The target was 2-amino-4-hydroxy-6-hydroxymethyldihydropteridine diphosphokinase from Spongiibacter.

Target sequence: MIRSYIGLGSNQASPLAQIYGALNALKRLPGSRFIGSSRLYGSRAIGPGQQPDYINAAAAIDTALSADELLTALQRIELQHGRQRDVRWGARTLDLDILLFGDQRIDSDSLQIPHPRMAQRPFVLAPLADLSPALATANSALPTPLAELIGTEELWLINADELSNYAE

Starting minibinder sequence: MSEEEVIKDLYFDIVPGATDEQAERFKKKFINNPKKKKLAKEYIESGFSVEAFKKLFKAIKEFLEELKKQ

Predicted structure:
């Protein structure tokens, strides 16, 4: 089996339900064994306009699936939990990304591993660091130490008092 | 995956610093009520749907408040 790390994100349609649904789907994923998950992080949505805050997390699995088979499985989970998006509005409700797949480097039309934007994303690196500080450090290009970014307006740990804010 | 695992996982997130013993006690009390156990079963059988999650999550939070009043 190969160790893989999965990034999770949601800012729509009850983000807490989306994240827990995805984590639970990963726990029963065929050909795989769930190793663990990160804490839940809140992050401010990037881009124009007002968007709801994200919940970000990461999961570690050991898998007998190929990287392409895992990508297909994650896309199926996204469809089942993220709902068929309305083509007029383009909203997405759940994002699942393969961050790492063992030591492999993959660069195909459909899949890039390590994930191409992980190095610049604190909201990806912080959950990854909960699972492997060494991998988060090795895959970071941030100018600021990750620990200094947690607890800001841009990235924070979601505490128990805040969970209900994301359940609606 | 079992109803017990789902309930304990949520408990650990809702109650900071919870011990395994506390989670086990909560889980046993929660599933002792057939209606509450059914909420966890429906969540699993629905493929972890948003609707079933909302019902289960609310029931867990309400039960925690009930236990505090005892």

All structures and binding effects described here were computed, and none was measured.

The first step changed the binder's valine 50 to proline, and under this variant the predicted interaction with the target was about the same. Val50, in helix 4, rested against the target's Ala17, and proline kept that contact. Either compact, nonpolar side chain apparently sufficed to cover the alanine's methyl group. The starting design remained the incumbent, the best design so far.

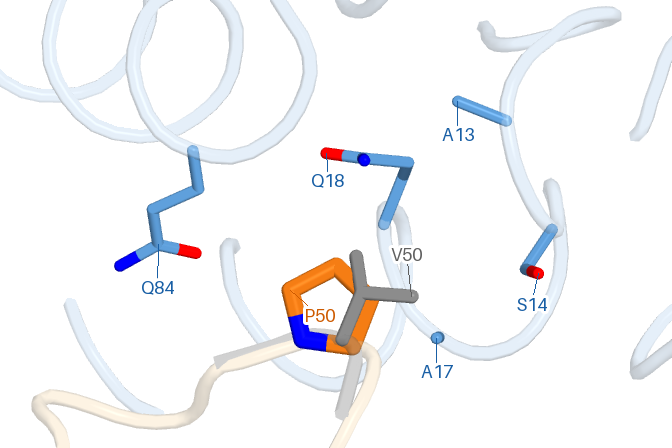
Valine 50 to proline is shown near target Ser14, Ala17 and Gln18, with the old side chain gray, the new one orange and target residues blue. Here and below, any dashes link polar atoms that lie close in one sampled model; the text follows the consensus of the predictions, so the two can differ.

Changing phenylalanine 48 to histidine, phenylalanine 53 to methionine and phenylalanine 57 to histidine was expected to weaken binding greatly. In the incumbent, the loop residue Phe48 lay on target Gly21, Asn24, Ala25 and Arg28. From helix 4, Phe53 covered target Leu16, Ala17 and Tyr20, while Phe57 met Leu16, Leu163 and Ala167. The variant could not be placed reliably on the target. Trading these rings for more polar or flexible groups probably cost hydrophobic packing, though no single change could be blamed.

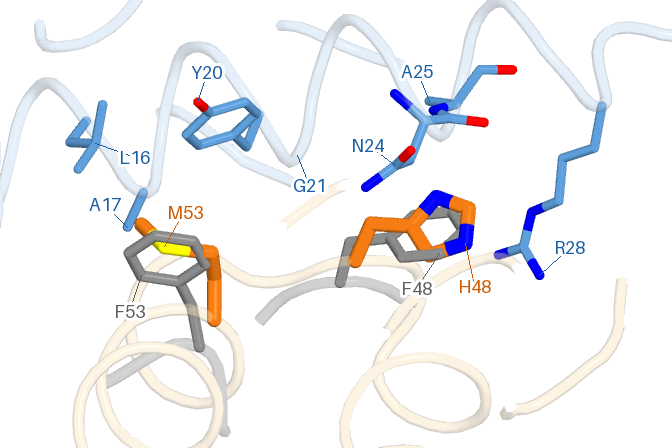
Phenylalanine 48 to histidine and phenylalanine 53 to methionine are overlaid on the incumbent's pose near target Leu16, Tyr20, Gly21 and Arg28.

The next step modified the binder through phenylalanine 48 to tyrosine, and its computed affinity fell sharply. Tyr48 still touched target Gly21, Asn24 and Arg28 and gained a hydrogen bond to Arg28, but lost Ala25. Elsewhere, binder Lys54 exchanged its hydrogen bond to target Ser14 for contact with Glu168. The hydroxyl may have unseated the ring, at a cost the new bond could not repay.

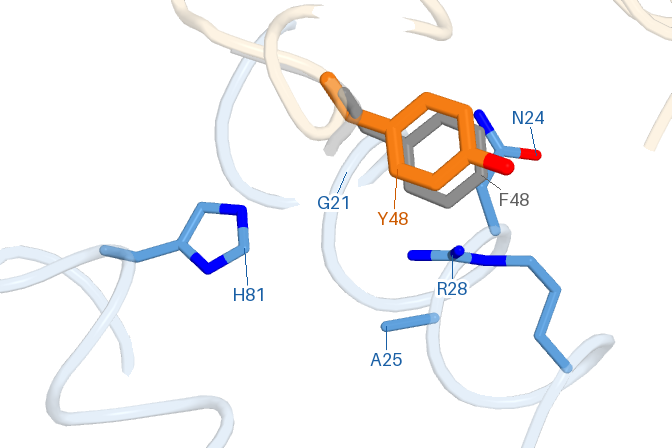
Phenylalanine 48 to tyrosine is shown with target Gly21, Asn24, Ala25 and Arg28.

When it came to changing tyrosine 43 to phenylalanine, modelled binding got far worse. Tyr43, in the binder's helix 3, had formed a hydrogen bond with target Asn24, and the variant had no dependable binding arrangement. Since phenylalanine lacks only the hydroxyl, that bond probably helped hold the binder in place.

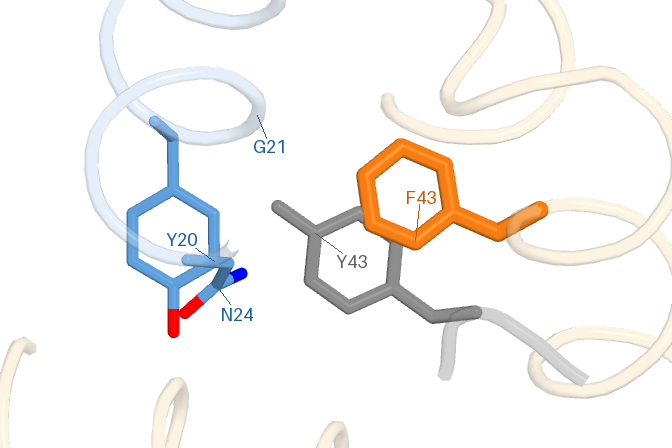
Tyrosine 43 to phenylalanine is shown beside target Tyr20, Gly21 and Asn24.

With valine 50 to tryptophan, phenylalanine 53 to tryptophan and phenylalanine 57 to glutamine, the design was predicted to rank far below the incumbent as a binder. The original side chains had covered a patch including target Leu16, Ala17 and Leu163, but the variant's position was uncertain. The tryptophans may have crowded the target helix, and glutamine may have been too polar for the leucines.

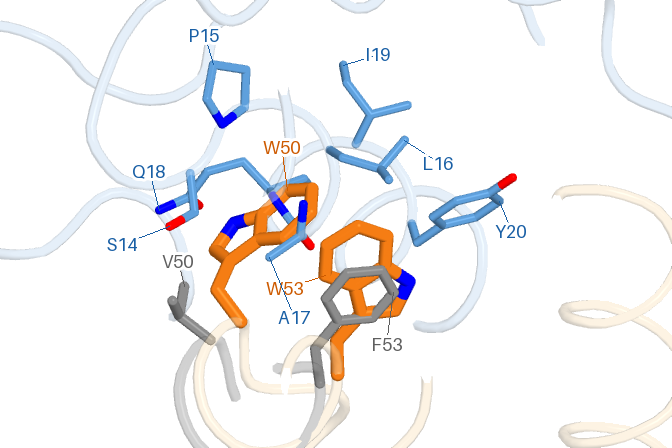
Valine 50 to tryptophan and phenylalanine 53 to tryptophan are overlaid on the incumbent's pose near target Leu16, Ala17 and Tyr20.

The model suggested that phenylalanine 48 to tryptophan left affinity much lower than before. No convincing complex emerged, so the new ring's contacts could not be read. Small residues such as the target's Gly21 and Ala25 leave a shallow hollow on a helix, and this one perhaps fitted a phenyl ring better than the larger indole.

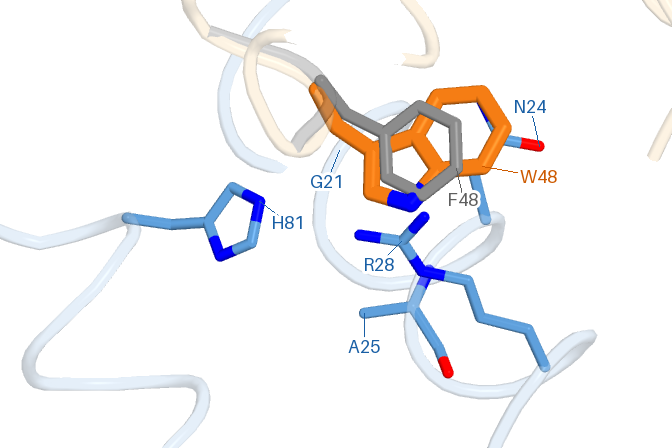
Phenylalanine 48 to tryptophan is overlaid on the incumbent's pose near target Gly21, Ala25, Arg28 and His81.

Under the variant combining aspartate 9 to proline, phenylalanine 48 to asparagine and valine 50 to leucine, interaction was predicted to be strongly disfavoured. Binder Asp9 had formed a salt bridge with target Lys27. Proline removed that charge and may have distorted helix 1, while asparagine offered little to replace the ring of Phe48. Without a trustworthy pose, leucine's fit against target Ala17 remained unknown.

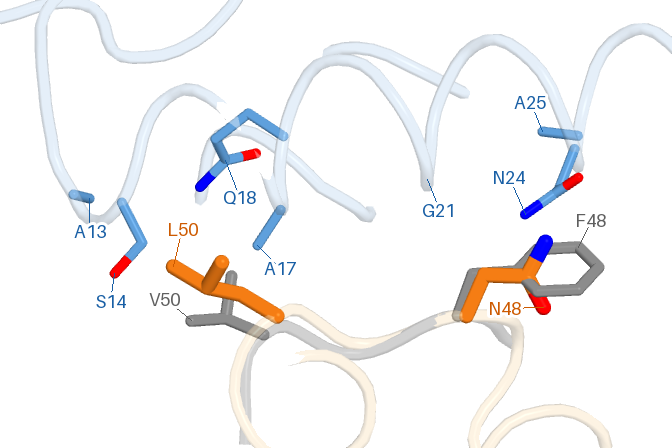
Phenylalanine 48 to asparagine and valine 50 to leucine are overlaid on the incumbent's pose near target Ala17, Gly21 and Asn24.

Together, phenylalanine 53 to tyrosine, lysine 54 to glutamine and phenylalanine 57 to leucine were expected to weaken binding severely. Both rings had touched target Leu16, and Lys54 had donated a hydrogen bond to target Ser14. The variant found no clear seat. A buried hydroxyl, glutamine's shorter reach or leucine's smaller surface could each have contributed.

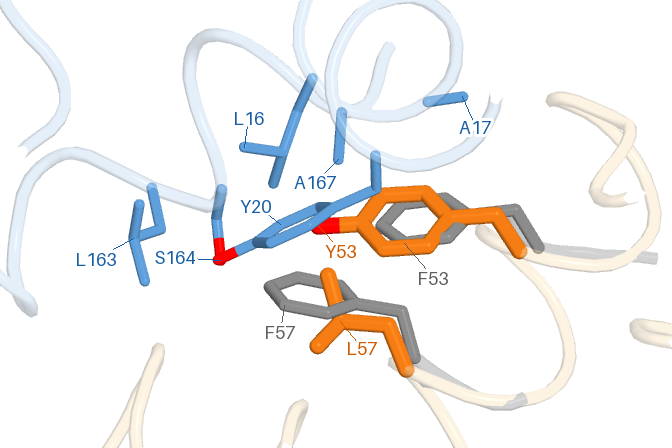
Phenylalanine 53 to tyrosine and phenylalanine 57 to leucine are overlaid on the incumbent's pose near target Leu16, Tyr20 and Leu163.

The binder was next modified through tyrosine 43 to leucine, and its predicted affinity dropped steeply. Leucine could not supply the hydrogen bond to target Asn24, and the complex was again poorly defined. Aromatic and aliphatic replacements had now fared alike, suggesting that nonpolar bulk alone was insufficient here.

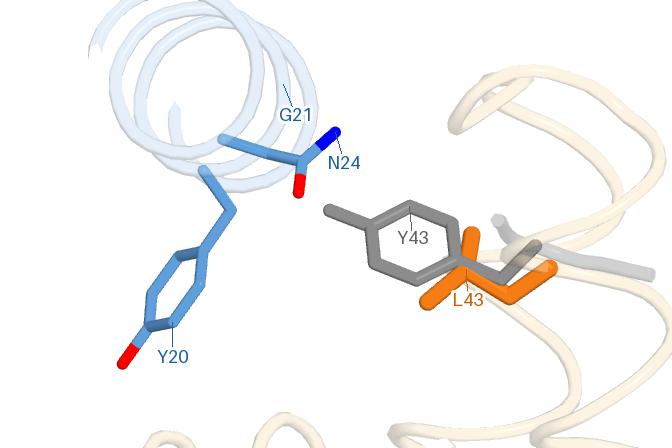
Tyrosine 43 to leucine is shown beside target Tyr20, Gly21 and Asn24.

As for leucine 64 to isoleucine, computed binding got better. Neither side chain at this helix 4 position made a lasting contact with the target, so the contacts did not explain the gain. The design carrying Ile64 became the incumbent.

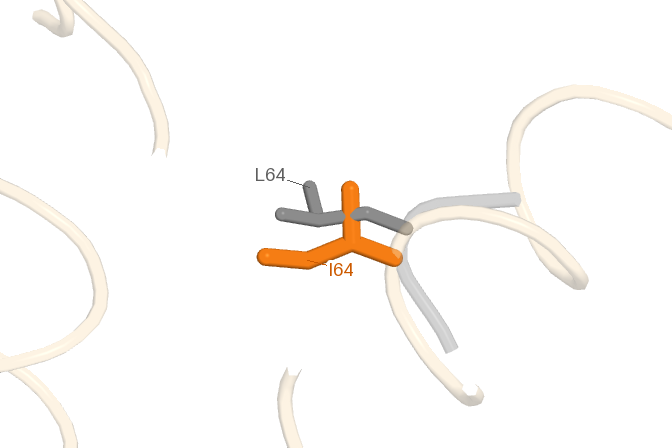
Leucine 64 to isoleucine is shown with no target residue close enough to draw.

With valine 50 to proline, now tried alongside Ile64, the binder ranked about level with the incumbent in predicted binding. Proline again took over the contact with target Ala17. It is often tolerated near the start of a helix, where its missing backbone hydrogen matters little, and that may have applied here. The incumbent kept Val50.

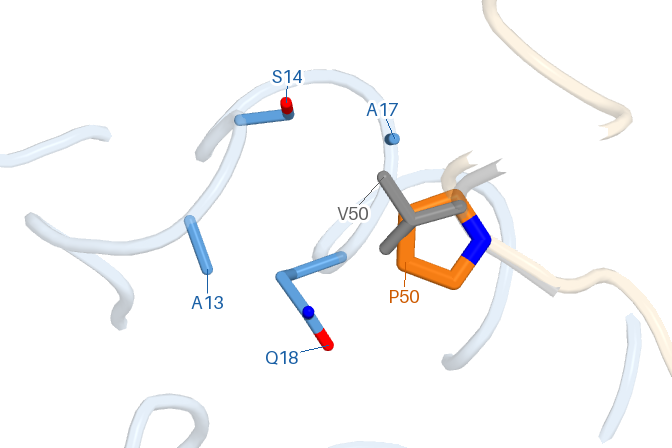
Valine 50 to proline is shown near target Ala13, Ser14, Ala17 and Gln18.

The model suggested that aspartate 13 to serine, phenylalanine 53 to tyrosine and lysine 61 to isoleucine left affinity far lower. Binder Asp13 had leaned on target Tyr20 and hydrogen bonded to it, Phe53 had touched the same tyrosine, and Lys61 had bonded to target Ser164. The variant's placement was unreliable. Serine may have been too short and isoleucine's side chain cannot hydrogen bond, so Tyr53 was not necessarily at fault.

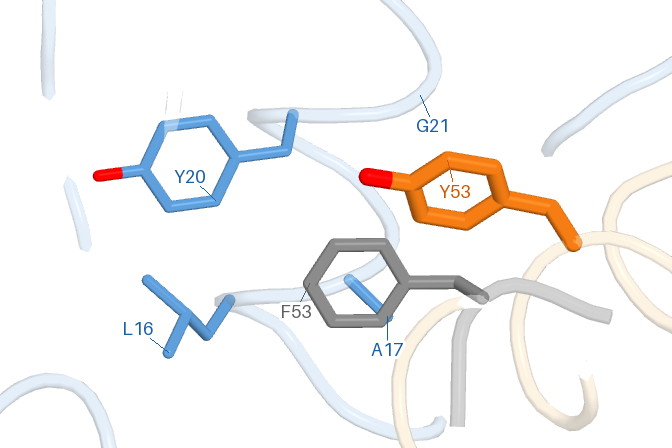
Phenylalanine 53 to tyrosine is shown with target Leu16, Ala17, Tyr20 and Gly21.

Under the variant with isoleucine 14 to valine, phenylalanine 57 to histidine and lysine 61 to arginine, the modelled interaction was heavily disfavoured. Ile14, in helix 1, had only grazed target Ala160 and Leu163, and valine was shorter still. Histidine brought polarity to a largely nonpolar patch, and arginine may have disturbed the bond to target Ser164. No reliable pose was available to check these ideas.

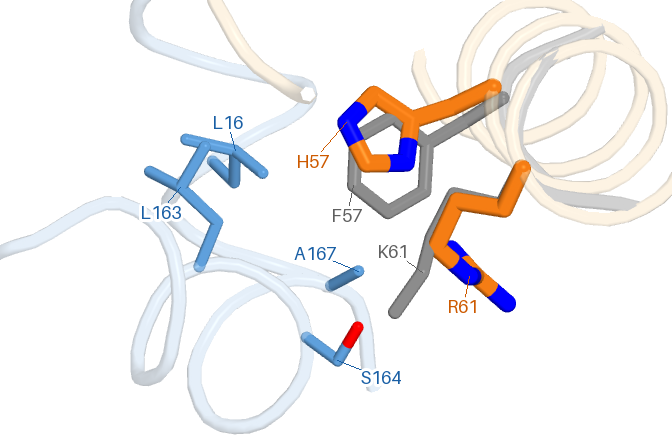
Phenylalanine 57 to histidine and lysine 61 to arginine are overlaid on the incumbent's pose near target Leu16, Leu163, Ser164 and Ala167.

Changing isoleucine 14 to leucine, alanine 18 to serine and valine 50 to proline was expected to improve binding. Leu14 settled against target Leu163, which isoleucine had merely brushed, and binder Lys61 added packing against target Ser164. Loop position 18 made no persistent target contact before or after, and Pro50 stayed on target Ala17. Leucine branches farther from the backbone and plausibly filled the gap better, but it was never tested alone. All three changes passed into the new incumbent.

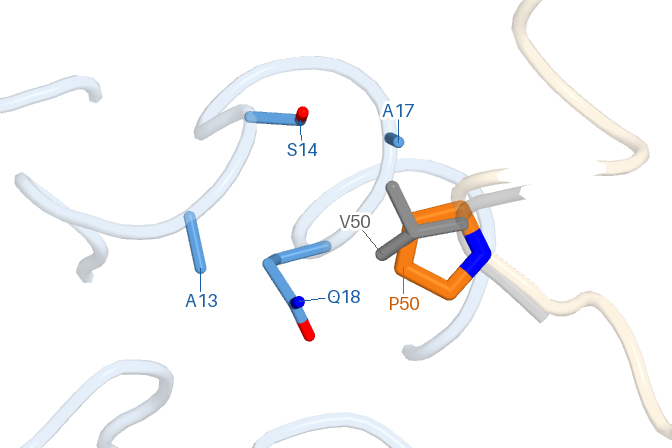
Valine 50 to proline is shown beside target Ser14, Ala17 and Gln18.

Another step modified the binder through methionine 1 to valine, tyrosine 43 to leucine and phenylalanine 57 to tyrosine, and predicted affinity fell a long way. Val1 lost methionine's contacts with target Asn24, Lys27 and Arg28, and Leu43 lost the bond to Asn24. Tyr57 kept the ring's packing and added hydrogen bonds to the backbone and side chain of target Ser164. Binder Asp9 and Phe48 gained contact with target Tyr20, but Asp13 stopped packing there, and Phe48 left target Ala25 and Arg28. The new bonds apparently could not offset these losses.

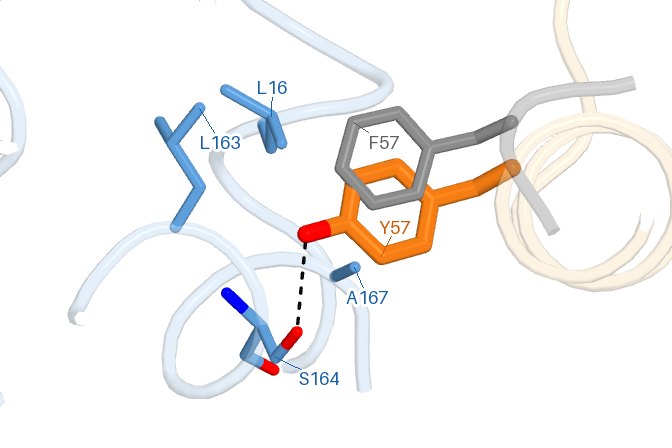
Phenylalanine 57 to tyrosine is shown with target Leu16, Leu163, Ser164 and Ala167.

When it came to phenylalanine 48 to asparagine alone, computed binding got much worse. The incumbent's ring touched target Gly21, Asn24, Ala25, Arg28 and His81, whereas Asn48 rested only on Gly21 and hydrogen bonded to Arg28. As with tyrosine, that bond seemed a poor exchange for the phenyl ring's fit.

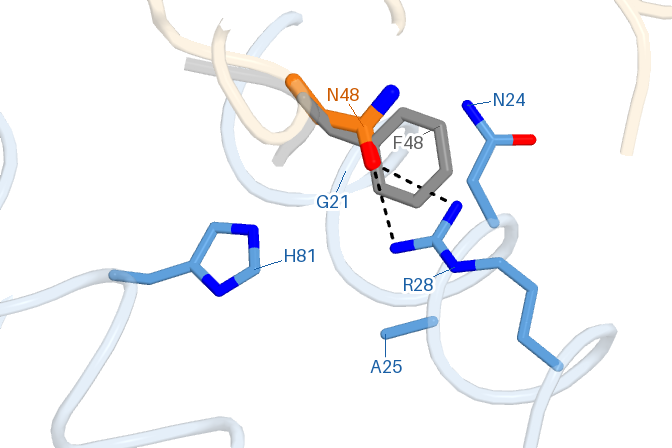
Phenylalanine 48 to asparagine is shown with target Gly21, Asn24, Ala25, Arg28 and His81.

The best design overall carried isoleucine 14 to leucine, alanine 18 to serine, valine 50 to proline and leucine 64 to isoleucine. It was predicted to bind far better than the starting design, with a confidently modelled interface.

Final sequence: MSEEEVIKDLYFDLVPGSTDEQAERFKKKFINNPKKKKLAKEYIESGFSPEAFKKLFKAIKEFIEELKKQ

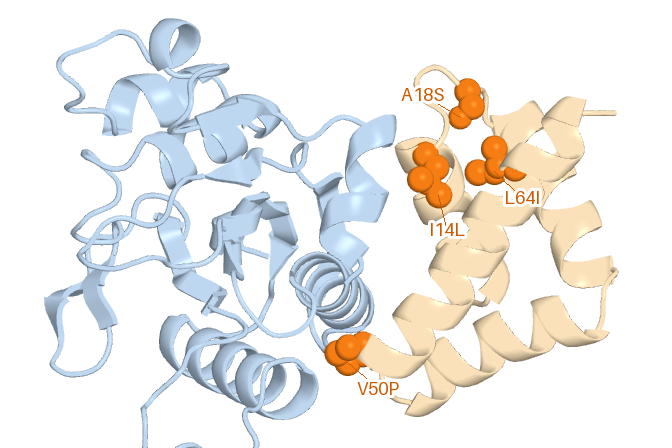
The whole final complex is shown with the target pale blue, the binder pale orange and side chains that differ from the start as orange spheres.

For this target, the predictions favoured a binder with phenylalanine at 48, over target Gly21 and Ala25, and tyrosine at 43, bonded to target Asn24. Single changes supported both preferences. They also favoured keeping Phe53 and Phe57 around target Leu16, along with polar links from binder Asp9, Asp13, Lys54 and Lys61 to target Lys27, Tyr20, Ser14 and Ser164 respectively, though that evidence came from combined changes. Binder position 50 accepted compact valine or proline, leucine at 14 plausibly helped by reaching target Leu163, and isoleucine was preferred at 64 for reasons the contacts left open. The changes to avoid were those that removed the hydroxyl of Tyr43 or made the interface phenylalanines larger, smaller or more polar, even when they offered a new hydrogen bond.